# Fitting a minibinder to the Shigella needle protein

The surface this binder covers is a long, mostly helical face of the type 3 secretion system needle filament protein of Shigella flexneri, where hydrophobic patches alternate with polar side chains. The 94-residue minibinder lays two helices along it. Every structure and outcome here comes from computation, with nothing measured in an assay.

Target: MSVTVPNDDWTLSSLSETFDDGTQTLQGELTLALDKLAKNPSNPQLLAEYQSKLSEYTLYRNAQSNTVKVIKDVDAAIIQNFR

Starting binder: SKEALKRAFRRLVRILLRHIDQEINATIRQLRIIRPILANPEPSEEIRRTLRKSFKAKQKLLRELRAIKREIKRNAKEVLARIDEIFAEIEANQ

Predicted complex (target, then binder):
């Protein structure tokens, strides 16, 4: 029985796509929109901008693979490569 | 080697934990910005209602992110132990 390293299909590049720069960029834009709203909280345009960014973040995050699935895929790849 | 595989796996776990911590921290920061707006009577009821709903949704997200972080940590311990078991079986059969 031989022991092999997991193949290239689950490299750091593949795993990092779950937590890529897009999510962090959208979180920064959300915080900025909230900061603006906090300075002028009666402005409905600023509320609308926050809601728009929140919707974009939510859609982006929902389109990302499940973090639990990523962990299970890593587990499966390690176990598979030892068999 | 076993140690090389474990080092590579630990590196992957650290990257995942760093990313989830960034999401947790950003969510906490956003909750801290919203909270005083909700205490302010000046904004219209529509604005306050909308932000109250957003606050609750972000609290739920924070709980989910923290649960994911715990899962990553628990699963990492299980995988490292499994690697040790597999290599021990190989050595015992040589």
């Amino acid at each position: 029985m031989s022991v092999t390293v997991p193949n290239d299909d689950w490299t750091l590049s593949s795993l990092s796509e779950t937590f890529d720069d897009g999510t962090q960029t959208l979180q920064g834009e959300l915080t900025l929109a909230l900061d603006k709203l906090a300075k002028n909280p009666s402005n409905p345009q600023l509320l609308a901008e926050y809601q728009s960014k929140l919707s974009e973040y939510t859609l982006y995050r929902n389109a990302q693979s499940n973090t639990v699935k990523v962990i299970k895929d890593v587990d499966a790849a390690i176990i598979q490569n030892f068999r | 080697s076993k140690e090389a595989l474990k080092r590579a796996f630990r590196r992957l776990v650290r990257i995942l934990l760093r990313h989830i911590d960034q999401e947790i921290n950003a969510t906490i920061r956003q909750l801290r910005i919203i909270r005083p707006i909700l205490a302010n009577p000046e904004p219209s009821e529509e604005i306050r209602r909308t932000l109250r709903k957003s606050f609750k949704a972000k609290q739920k997200l924070l709980r989910e992110l923290r649960a994911i972080k715990r899962e990553i940590k628990r699963n990492a311990k299980e995988v490292l132990a499994r690697i040790d078991e597999i290599f021990a079986e190989i050595e015992a059969n040589q």

Each mutant swaps binder residues in the baseline, the best design so far, and is compared with it.

## Mutant 1

Could His19 to Glu with Glu23 to Ser tighten the binder's hold? In the first helix, His19 touches target Phe19, while Glu23 hydrogen-bonds to target Gln27 and Tyr57.

Prediction: No, a looser hold. Glu19 loses histidine's hydrogen bond to the target backbone, and Ser23 bonds to target Gln24 instead. Either change could be responsible.

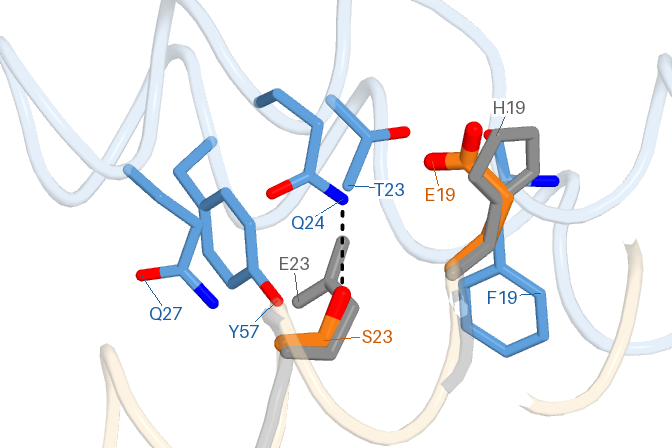
His19 to Glu and Glu23 to Ser (old gray, new orange) near target Phe19, Gln27 and Tyr57 (blue). The close-ups each come from a single predicted structure, whose polar contacts are dashed; only those that persist from model to model count as bonds in the text.

## Mutant 2

How would Ile37 to Glu with Val79 to Asn change the interaction? Ile37 rests against target Leu37 and Ala38; Val79, in the second helix, meets target Asp75.

Prediction: It would weaken it greatly. The binder can no longer be placed reliably, so new contacts are unknown. Making two hydrophobic contact residues polar is a plausible cause.

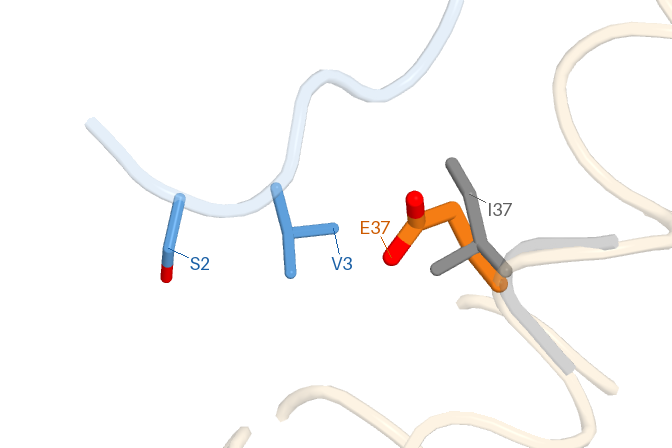
Ile37 to Glu, with the old binder overlaid on the new pose, near target Ser2 and Val3.

## Mutant 3

Is Gln30 to Tyr with Lys58 to Met affinity-enhancing, affinity-reducing or neutral? Gln30 hydrogen-bonds to target Gln27 and Thr31; Lys58 touches target Tyr50.

Prediction: Slightly affinity-reducing. Tyr30 keeps a backbone bond but loses those to side chains, and Met58 shifts to target Leu54. New packing may not repay the lost bonds.

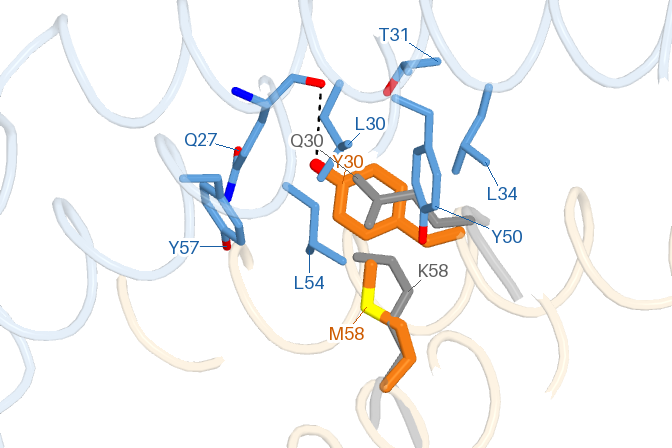
Gln30 to Tyr and Lys58 to Met near target Gln27, Thr31, Tyr50 and Leu54.

## Mutant 4

Could Glu23 to Ser alone, replacing the partner of target Gln27 and Tyr57, give a tighter hold?

Prediction: No, the hold stays similar. Ser23 bonds to target Gln64, perhaps compensating. This suggests that mutant 1 suffers from Glu19 or from the combination.

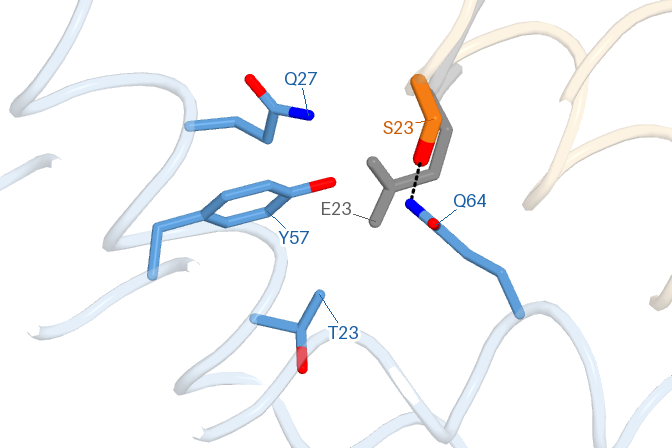
Glu23 to Ser near target Gln27, Tyr57 and Gln64.

## Mutant 5

How would Ile15 to Pro, Leu61 to Glu and Ile68 to Glu change the interaction? Ile15 has no consistent partner. In the second helix, Leu61 touches target Tyr57 and Arg61, and Ile68 target Thr67.

Prediction: They would strengthen it slightly, making this the baseline. Glu61 hydrogen-bonds to target Tyr57 and forms a salt bridge with target Arg61, while Pro15 and Glu68 only graze the surface. Charge pairing may explain the gain, though no swap is tested alone.

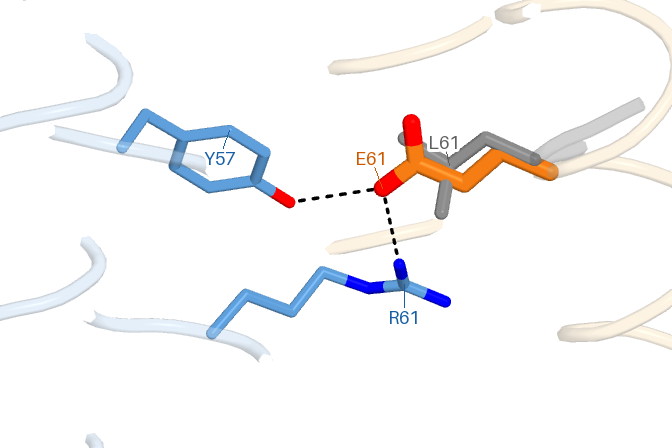
Leu61 to Glu beside target Tyr57 and Arg61.

## Mutant 6

Does Pro43 to Ala enhance affinity, reduce it or leave it alone? Pro43, in the loop between the helices, touches target Pro41.

Prediction: It enhances affinity and joins the baseline. Ala43 keeps the contact, and binder Ser44 gains a backbone-to-backbone hydrogen bond with target Pro41. Removing proline's rigid ring probably lets the loop settle.

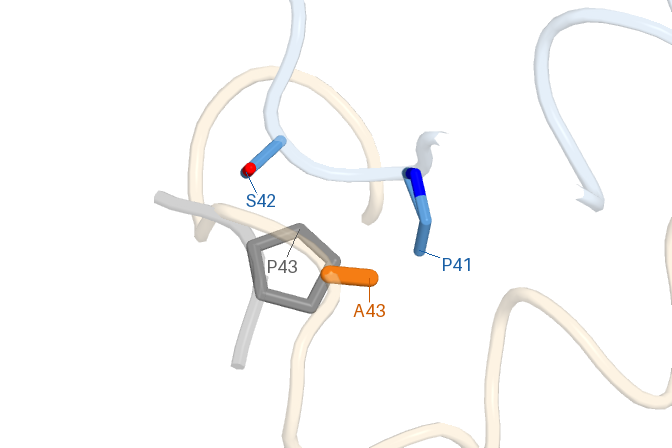
Pro43 to Ala beside target Pro41 and Ser42.

## Mutant 7

Could Pro36 to Arg, at a first-helix position without lasting target contact, tighten the hold?

Prediction: No, the hold stays similar. Arg36 finds no steady partner either, which likely explains why.

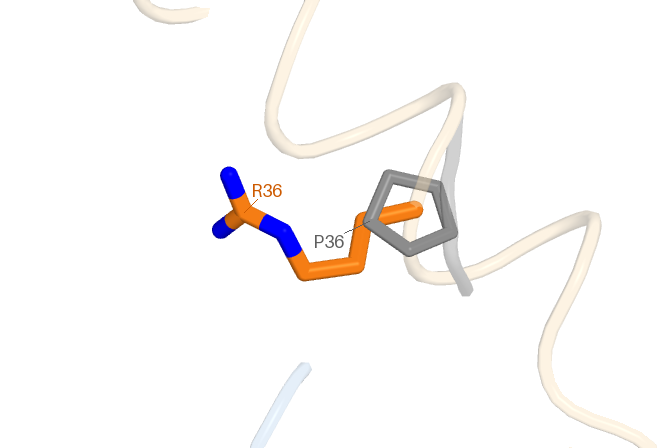
Pro36 to Arg, with no target residue close enough to draw.

## Mutant 8

How would Ile72 to Val with Asn75 to Leu change the interaction? In the second helix, Ile72 touches target Lys72, while Asn75 has no regular contact.

Prediction: It would strengthen it, and both swaps enter the baseline. Val72 nestles among target Thr67, Val68 and Ile71; Leu75 covers target Ile71 and Lys72. Together they seem to fit this largely hydrophobic patch better.

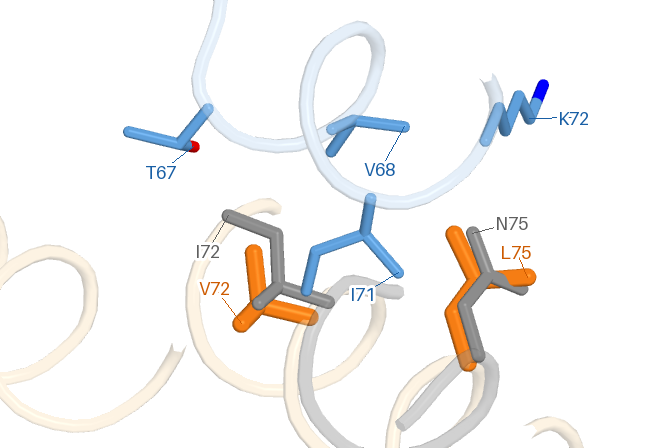
Ile72 to Val and Asn75 to Leu near target Thr67, Val68, Ile71 and Lys72.

## Mutant 9

Is combining His19 to Tyr, Lys53 to Arg and Val72 to Ile affinity-enhancing, affinity-reducing or neutral? His19 touches target Phe19 and Thr23, Lys53 lacks a target partner, and Val72 occupies the patch around target Ile71.

Prediction: Affinity-reducing. Tyr19 keeps the same neighbors and Arg53 stays unengaged, but Ile72 merely brushes target Val68. Lost packing there is the likeliest cause, though not an isolated one.

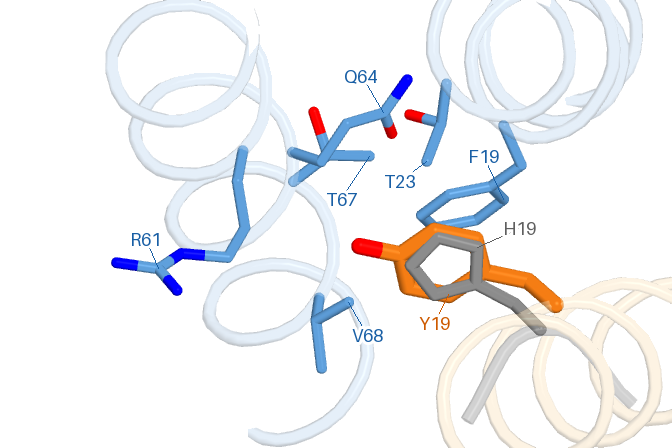
His19 to Tyr near target Phe19 and Thr23.

## Mutant 10

Could His19 to Glu with Ile47 to Thr tighten the hold? His19 lies against target Phe19 and Thr23; Ile47, early in the second helix, meets target Leu37, Pro41, Ser42 and Leu47.

Prediction: No, a slightly looser hold. Both gain hydrogen bonds, but Glu19 approaches target Asp20, and Thr47 loses target Leu47. Repulsion between the acids may outweigh the gains.

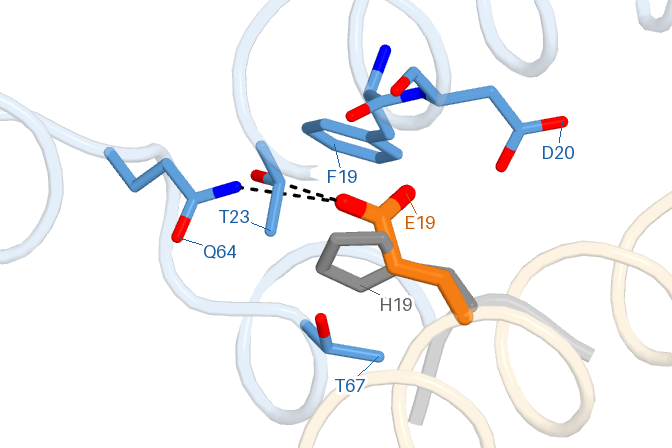
His19 to Glu near target Phe19, Asp20, Thr23 and Gln64.

## Mutant 11

How would Glu23 to Gln, Ile34 to Leu and Arg82 to His change the interaction? Glu23 and Arg82 now form salt bridges with target Arg61 and Asp75, respectively; Ile34 touches target Leu34.

Prediction: They would weaken it. Binder Leu34 preserves its contact, and Gln23 and His82 hydrogen-bond to target Tyr57 and Asp75. Both salt bridges vanish, however, which probably accounts for the decline.

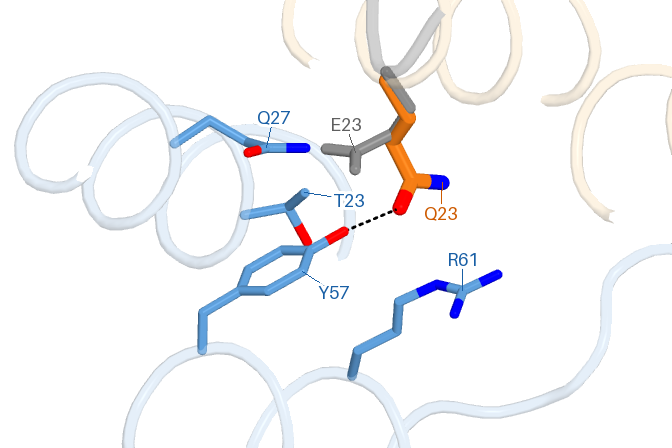
Glu23 to Gln near target Gln27, Tyr57 and Arg61.

## Mutant 12

Do Gln22 to Asn, Ile47 to Thr and Val72 to Thr raise, lower or preserve affinity? The old residues sit against target Gln24, the Pro41 region and the Ile71 patch, respectively.

Prediction: Together they are neutral. Asn22 makes only faint contact, Thr47 bonds to the backbone of target Pro41, and Thr72 to target Thr67. These hydrogen bonds may offset the lost packing.

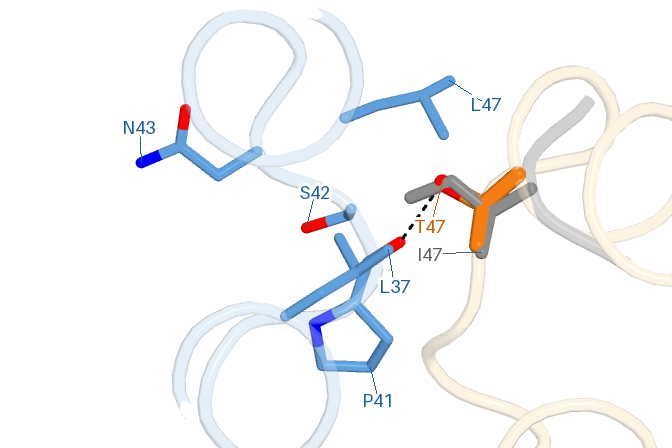
Ile47 to Thr near target Leu37, Pro41 and Leu47.

## Mutant 13

Could Val13 to Leu, where the first helix skims target Ile71, give a tighter hold?

Prediction: No, the hold stays similar. Leu13 also only skims that residue, so its extra carbon apparently adds little.

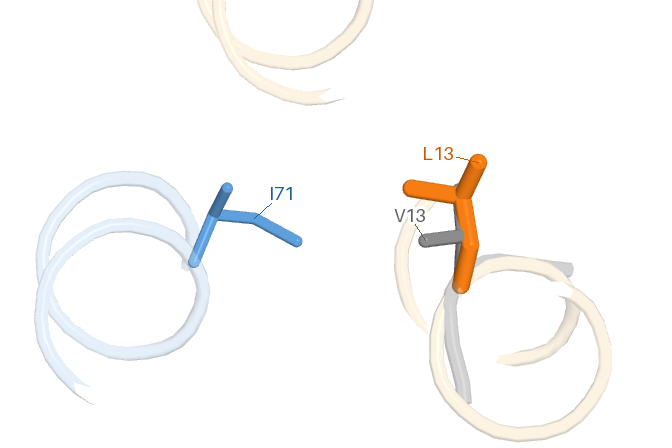
Val13 to Leu near target Ile71.

## Mutant 14

How would Ala8 to Tyr change the interaction? Ala8, early in the first helix, lightly touches target Val5.

Prediction: It likely wouldn't change it. Tyr8 reaches target Val5, Pro6 and Thr11, but binder Phe9 loses target Ile71, possibly cancelling the benefit.

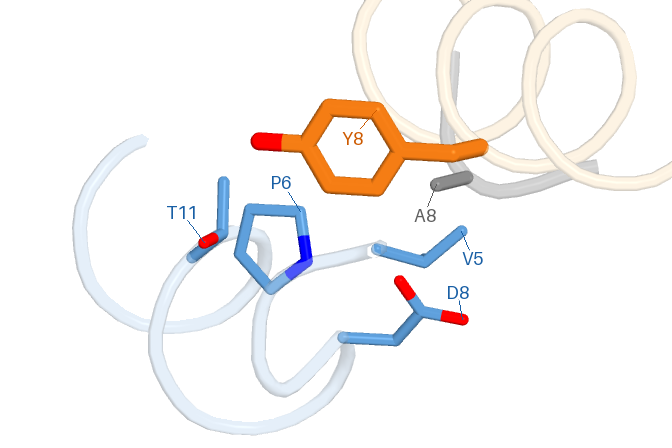
Ala8 to Tyr near target Val5, Pro6 and Thr11.

## Mutant 15

Is Ser54 to Val affinity-enhancing, affinity-reducing or neutral? Ser54, in the second helix, hydrogen-bonds to target Tyr50.

Prediction: Neutral. Val54 gives up that bond but lies against target Tyr50 and Leu54, seemingly an even trade.

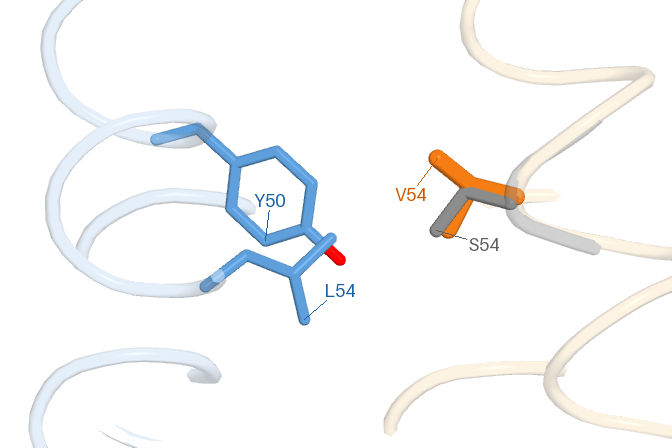
Ser54 to Val beside target Tyr50 and Leu54.

## What this target wants

The best design is mutant 8, predicted to bind far better than the start. It carries Ile15 to Pro, Pro43 to Ala, Leu61 to Glu, Ile68 to Glu, Ile72 to Val and Asn75 to Leu.

Final binder: SKEALKRAFRRLVRPLLRHIDQEINATIRQLRIIRPILANPEASEEIRRTLRKSFKAKQKELRELRAEKREVKRLAKEVLARIDEIFAEIEANQ

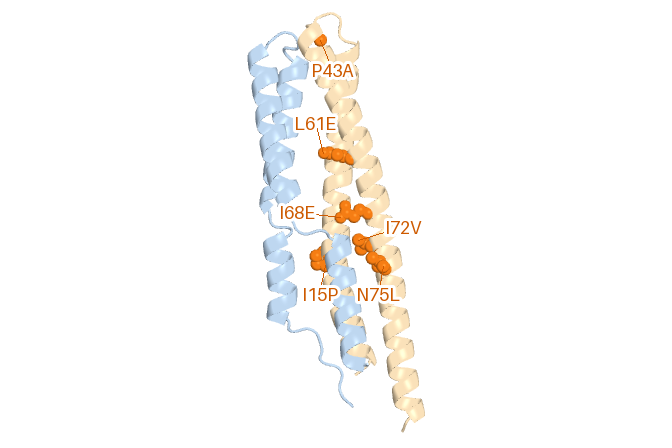
The final complex, target pale blue and binder pale orange, with side chains that differ from the start as orange spheres.

The predictions favor hydrophobic contacts at both ends of the interface: binder Val72 and Leu75 around target Ile71, and binder Ile37 near the turn, where alanine suits position 43 better than proline. Polar target residues call for matching partners. In the final model, binder Gln30 hydrogen-bonds to target Gln27 and Thr31, binder Glu23 and Glu68 (rather than Glu61) pair with target Arg61, and binder Arg82 with target Asp75.

On the evidence of combined swaps, the predictions disfavor making binder positions 37 and 79 polar together, placing an acid at 19, returning isoleucine to 72, or removing the charges at 23 and 82. Larger side chains at 8, 13 and 36 bring no predicted gain.